Designing a minibinder against ribosomal protein L7

The surface covered by the binder lay mostly on two helical stretches of the target, 50S ribosomal protein L7 from an unclassified bacterium. It offered a patch of leucine, alanine and phenylalanine, bordered by lysines, an arginine and an aspartate. An 89-residue minibinder met it with its first and third helices. Every structure and binding outcome here was computed, and none was measured.

Target sequence: MSEVDNQKLLALLGLARRAGKLALGFSAVEQLVRKPGRTMVIAASDMGAAQKSKVQRFENLAGLVDDALTGRQMAAAFGREKLVIAGVNDPGFVKGIKKLLDAPSGGA

Starting binder sequence: SETELDIRILLELIEEVEEEAIEAIERLERMEREELAKILKKILEKLIRIEEKIRRGGPEEELEKLVKEYAEVKDEFDEIKKRIRKEEE

The best design at any moment served as the reference, and each candidate was built from it and compared with it. All substitutions were in the binder.

The first candidate carried Asp6Gln, in the first helix, where the aspartate had formed a salt bridge with target Arg18. It was predicted to bind much more tightly and became the reference. Gln6 hydrogen-bonded to Arg18 and also lay against target Ala11 and Leu15. A longer, neutral side chain probably suited this boundary between charged and nonpolar surface.

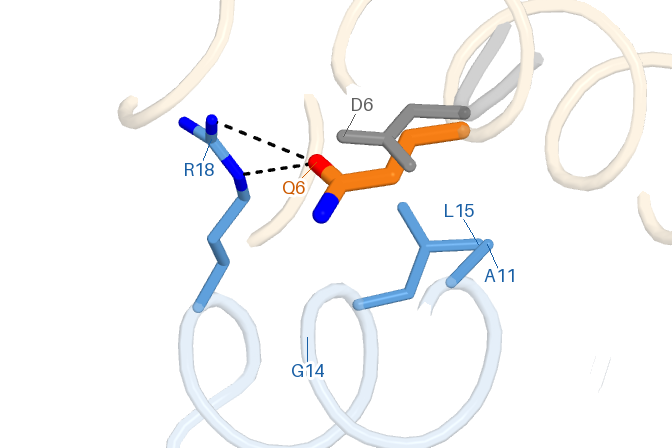
Asp6Gln beside target Ala11, Leu15 and Arg18, with the old side chain gray, the new one orange and target residues blue. Only one of the repeated predictions is pictured each time, with dashes for its possible hydrogen bonds; a bond that most other predictions lack is treated as absent in the text.

Next came Glu2Leu with Ile9Val. Glu2, in the N-terminal loop, had no lasting contact, while Ile9 rested on target Lys8, Leu12 and Leu15. Predicted affinity increased, and both were kept. Val9 held on to the two leucines, Leu2 settled against Arg18, and the backbone of binder Ser1 hydrogen-bonded to that arginine. The newly engaged terminus may have helped, though neither substitution was tested alone.

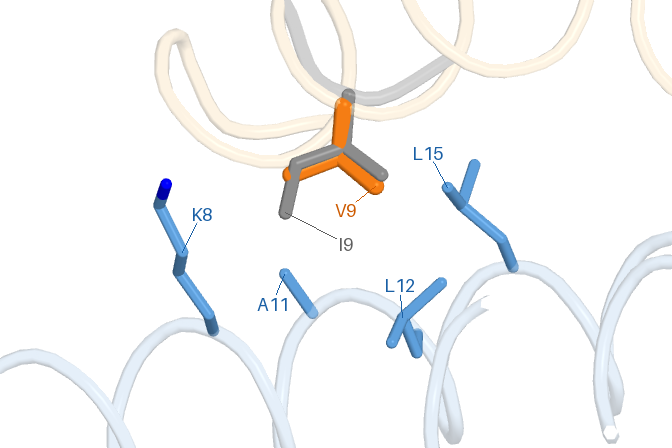
Ile9Val with target Lys8, Ala11, Leu12 and Leu15.

Glu16Leu replaced a first-helix glutamate that was paired with target Lys99. The substitution was predicted to be very damaging. Leu16 only grazed the lysine, so in this setting a salt bridge had apparently been given up for little in return.

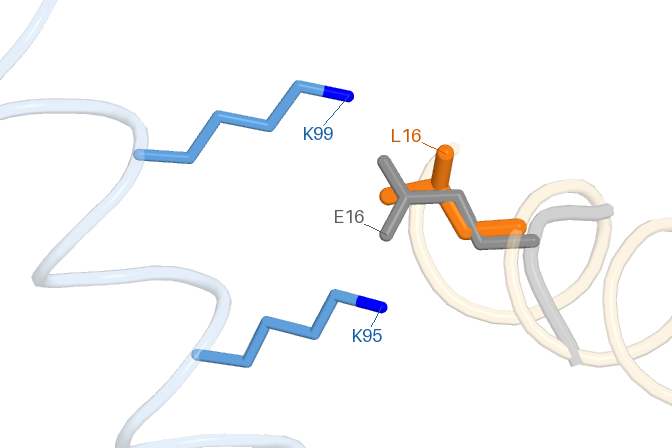
Glu16Leu near target Lys95 and Lys99.

The following candidate combined Leu13Ile, Ala71Gln and Asp75Glu. Leu13 had nestled against target Leu12 and Phe93; in the third helix, Ala71 touched target Ala19, and Asp75 paired with Lys21 near Asp90. The set was computed to be highly unfavorable. No reliable binding arrangement emerged, so crowding by the branched isoleucine or the longer side chains was only a possibility.

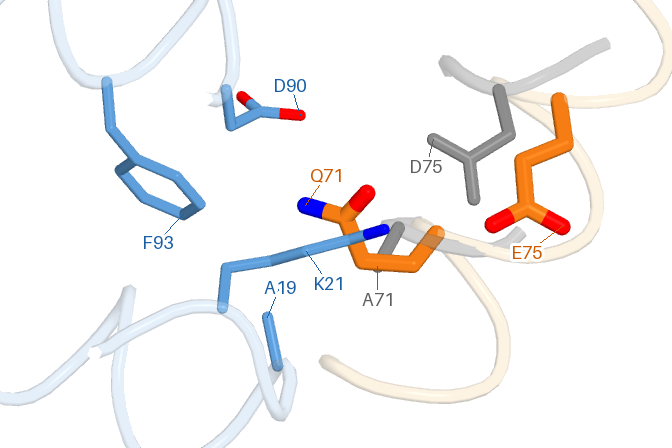
Ala71Gln and Asp75Glu with target Ala19, Lys21, Asp90 and Phe93.

Ser1Gly, Leu13Gln and Glu64Lys altered the residue whose backbone bonded to Arg18, the leucine on the nonpolar patch, and a third-helix glutamate salt-bridged to Arg18. This candidate was predicted to bind far more weakly, and its placement was uncertain. An amide against Phe93 and a positive charge beside Arg18 were both plausible liabilities.

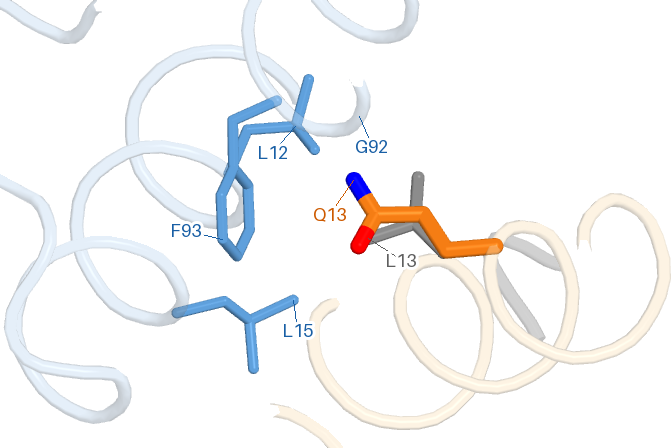
Leu13Gln among target Leu12, Leu15, Gly92 and Phe93.

Then came Leu10Tyr, Val67Ser and Ala71Lys. Leu10 had contacted target Leu15, Val67 had met Arg18 and Ala19, and Ala71 also touched Ala19. Predicted affinity decreased sharply, with no dependable model of the complex. Three nonpolar residues had acquired polar or charged groups, which may have spoiled the fit.

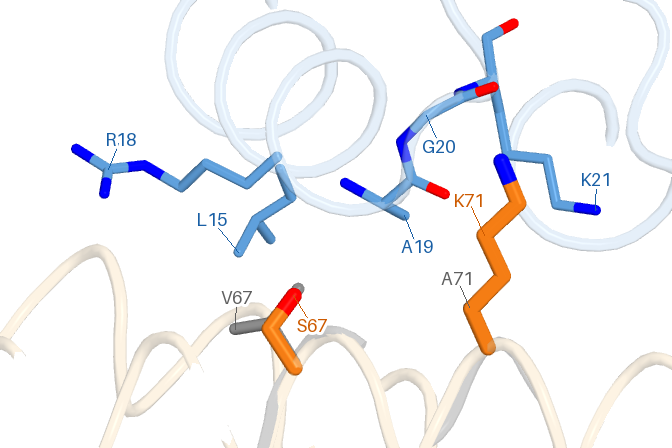
Val67Ser and Ala71Lys, overlaid on the earlier pose, with target Leu15, Arg18, Ala19 and Lys21.

Leu5Met was paired with Asp78Asn. Leu5 lay along target Gln7, Lys8 and Ala11, and Asp78, in the third helix, sat near the like charge of Asp90. The pair was predicted to be strongly damaging. Met5 kept the same partners and Asn78 had no persistent contact. Removing a repulsion might have been expected to help, and the contacts did not explain the loss.

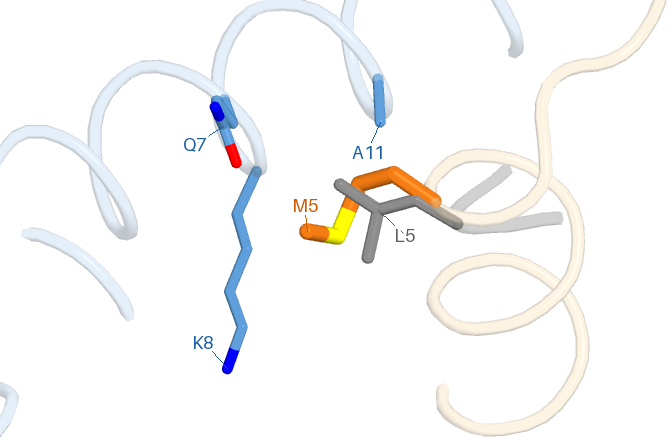
Leu5Met against target Gln7, Lys8 and Ala11.

Leu5Met was also tried with Glu45Pro and Lys74Ser. Glu45, in the second helix, had no regular target partner, and Lys74 only brushed target Pro91 and Gly92. This combination was computed to be favorable and became the reference. Met5 again kept the leucine's partners, Pro45 made no contact, and Ser74 skimmed Asp90. Elsewhere, binder Glu12 gained a salt bridge to Lys8, Glu16 leaned on Lys95, and Leu2 moved from Arg18 to Ala11, while the Ser1 and Ala71 contacts disappeared. The benefit may have been indirect.

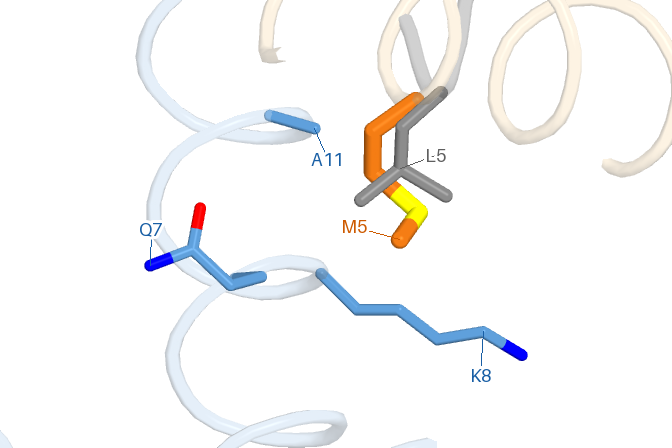
Leu5Met in this candidate, with target Gln7, Lys8 and Ala11.

Glu20Pro and Glu64Val replaced two glutamates, salt-bridged to target Lys95 and Arg18 respectively. Predicted affinity decreased greatly. Val64 reached Leu15, Arg18 and Ala19, but Pro20 had no partner, and binder Gln6, Leu63 and Val67 all lost contact with Arg18. The extra nonpolar contact seemingly could not repay these losses, and proline may also have strained the first helix.

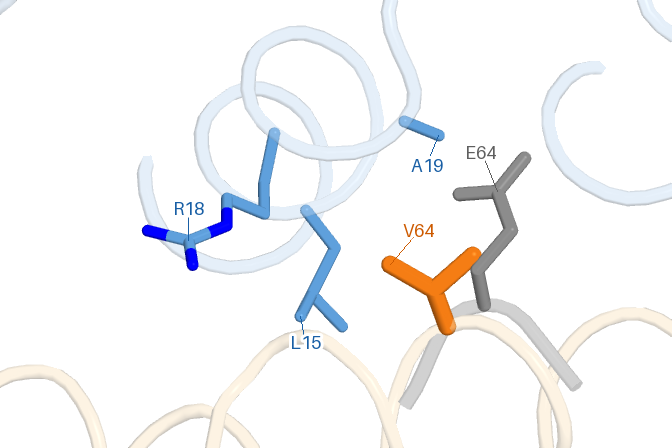
Glu64Val with target Leu15, Arg18 and Ala19, the old binder overlaid on the new pose.

Val67Tyr and Lys68Tyr put two rings on the third helix, where Val67 had covered target Leu15, Arg18 and Ala19 and Lys68 had scarcely reached Arg18. The candidate was predicted to bind much more weakly. The binder shifted, with Tyr67 meeting Leu12, Gly92 and Phe93 and hydrogen-bonding to the target backbone, and Tyr68 bonding to Asp90. Binder Val9 and Leu10 both left Leu15, which may have outweighed the new bonds.

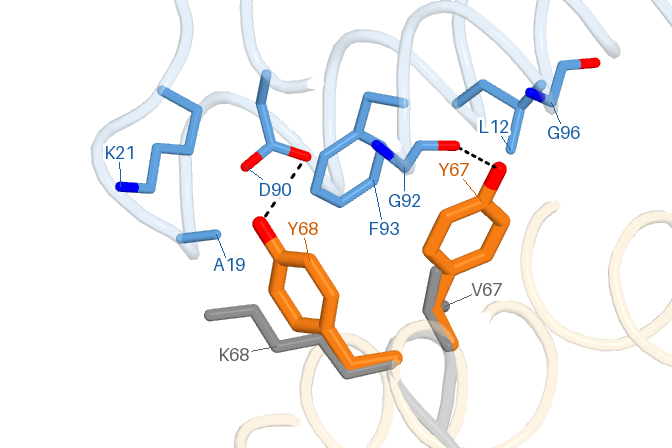
Val67Tyr and Lys68Tyr with target Leu12, Asp90, Gly92, Phe93 and Gly96, the old binder overlaid on the new pose.

Glu64Asp with Val67Phe shortened the acid paired with Arg18 and enlarged its nonpolar neighbor over Leu15 and Ala19. The result was computed to be very unfavorable. Asp64 touched Arg18 and Ala19 without a salt bridge, and Phe67 lay against Leu12, Gly92 and Phe93 in another shifted pose. Again Val9 and Leu10 left Leu15, suggesting that the displacement was costly.

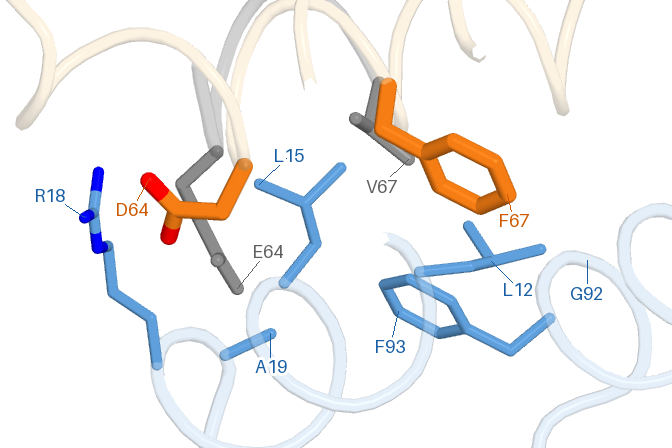
Val67Phe and Glu64Asp with target Leu12, Leu15, Arg18 and Phe93, the old binder overlaid on the new pose.

Leu10Lys, Glu20Asp and Lys68Phe changed a contact with target Leu15, the salt bridge to Lys95 and a faint contact with Arg18. Together they were predicted to be severely damaging, and the binder could not be placed with confidence. A charge against Leu15 was a reasonable suspect, although it was not tested separately.

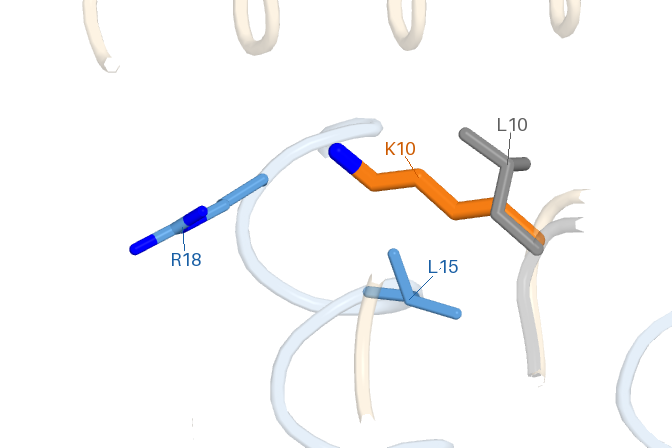
Leu10Lys near target Leu15 and Arg18.

In Met5Phe with Leu63Glu, the methionine had lain along Gln7, Lys8 and Ala11, and the third-helix leucine against Arg18. Predicted affinity decreased steeply. Phe5 kept the same partners, but Glu63 hardly touched the arginine, and Gln6 lost its hydrogen bond there, though Ser1 and Leu2 returned to it. An acid near Arg18 was apparently no guarantee of a salt bridge.

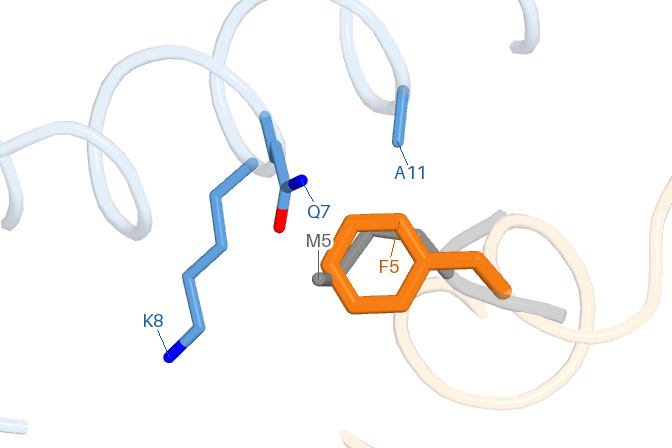
Met5Phe against target Gln7, Lys8 and Ala11.

Another candidate brought together Glu16Leu, Val67Phe and Asp78Asn. Glu16 now paired with target Lys95 and Lys99, Val67 covered Leu15, Arg18 and Ala19, and Asp78 touched Pro91 close to Asp90. The combination was predicted to bind more tightly and became the reference, although each substitution had appeared in a losing candidate. Leu16 lay along both lysines, whose long stems offer nonpolar surface. Phe67, this time alongside Glu64, retained the valine's partners, and Asn78 hydrogen-bonded to Asp90. Ser1 and Leu2 regained Arg18 as Gln6 released it. The surrounding sequence seemed to matter, and no single substitution could be credited.

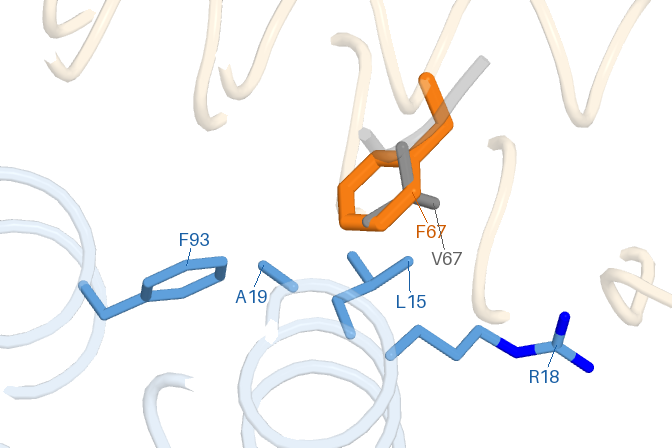
Val67Phe with target Leu15, Arg18, Ala19 and Phe93.

Gln6Thr, Val9His and Leu13Ile all fell on the first helix. Gln6 had contacted target Ala11 and Leu15, Val9 had met Lys8, Ala11 and Leu12, and Leu13 rested on Phe93. The trio was computed to be strongly unfavorable and yielded no trustworthy pose. A polar ring and two side chains branching near the backbone may have fitted the nonpolar patch poorly.

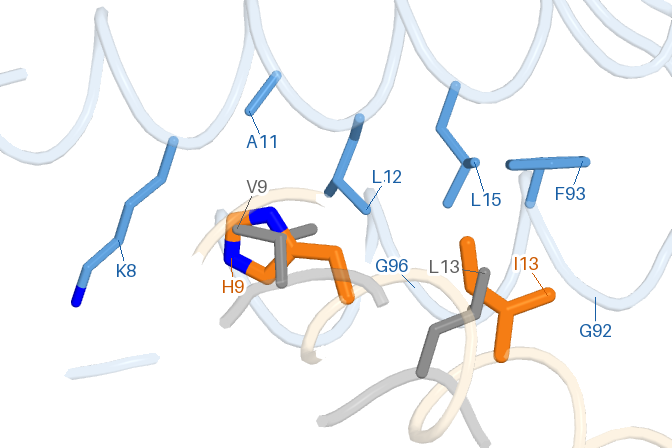
Val9His and Leu13Ile with target Lys8, Ala11, Leu12, Leu15 and Phe93.

Leu2Asn, Glu12Arg and Glu20Arg replaced residues that leaned on target Arg18, paired with Lys8 and touched Lys95, respectively. This candidate was predicted to bind far more weakly. Asn2 let go, Arg12 merely grazed Lys99, and Arg20 sat near the positive charge of Lys95. Reversing two charges beside target lysines probably contributed.

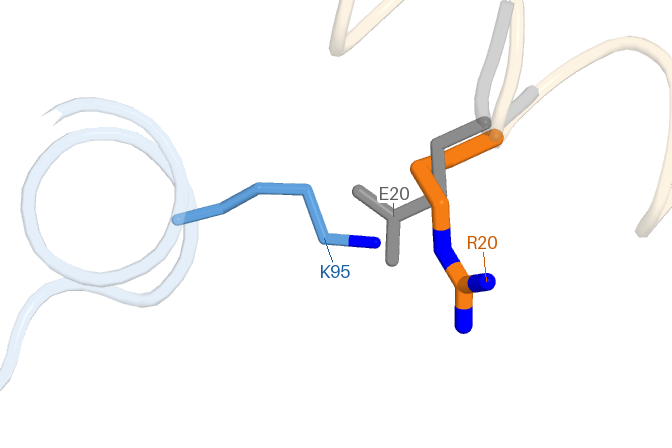
Glu20Arg beside target Lys95.

Val17Glu and Asn78Arg changed a first-helix residue just brushing target Gly92 and the asparagine bonded to Asp90. Predicted affinity decreased markedly. Glu17 stayed marginal, while Arg78 formed a salt bridge with Asp90 but also approached Lys21. That repulsion, or the new charge at position 17, may have outweighed the bridge.

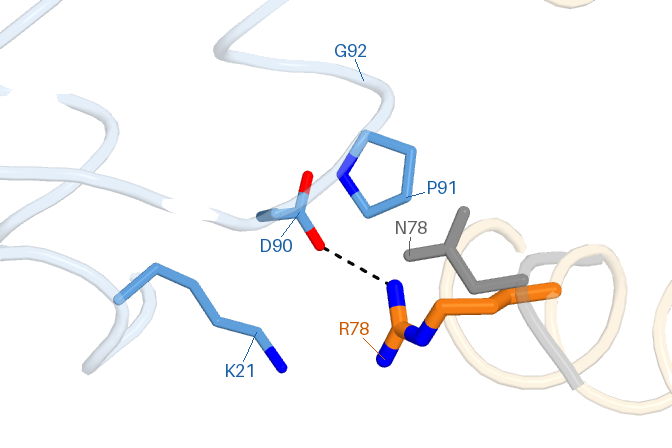
Asn78Arg with target Lys21, Asp90, Pro91 and Gly92.

Lys82Glu reversed a third-helix charge that had no lasting target contact. It was predicted to be tolerated, with essentially no change, and the reference stayed as it was. Glu82 found no partner either, which probably explained the indifference.

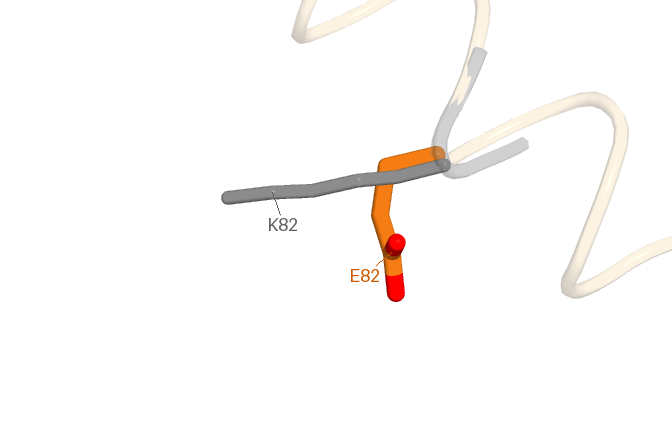
Lys82Glu, with no target residue close enough to be drawn.

The best design overall was therefore the one that added Glu16Leu, Val67Phe and Asp78Asn to Asp6Gln, Glu2Leu, Ile9Val, Leu5Met, Glu45Pro and Lys74Ser. Its interface was confidently modelled, and it was predicted to bind much more tightly than the starting binder.

Final binder sequence: SLTEMQIRVLLELIELVEEEAIEAIERLERMEREELAKILKKILPKLIRIEEKIRRGGPEEELEKLFKEYAEVSDEFNEIKKRIRKEEE

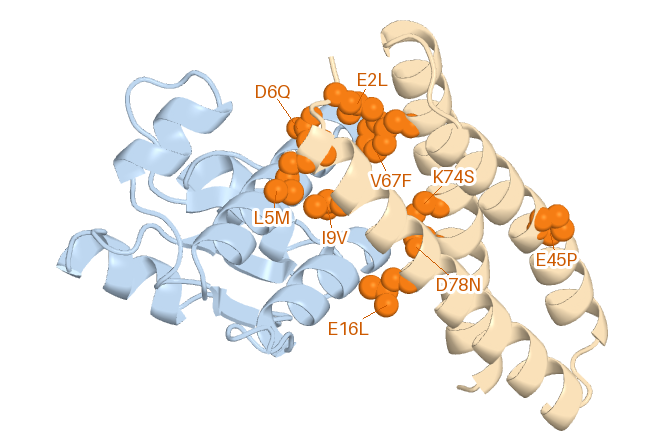
The final complex, with the target pale blue, the binder pale orange and side chains that differ from the start as orange spheres.

For this target, the predictions favored nonpolar cover over Ala11, Leu12, Leu15, Ala19 and Phe93, supplied by binder Met5, Val9, Leu13 and Phe67, with a neutral glutamine at position 6, the one gain traced to a single substitution. Around that patch, they favored binder Glu64 and Leu2 at target Arg18, Glu12 at Lys8, Glu20 near Lys95 and Asp75 at Lys21. Leucine at 16, phenylalanine at 67 and asparagine at 78 were favored only when introduced together.

The predictions argued against positive charges facing the target's lysines and arginine, polar replacements at binder positions 9, 10 and 13, losing the Glu64 salt bridge, and changes that pulled the first helix off Leu15. Those warnings came from combined substitutions, so they applied more firmly to the patterns than to any one residue.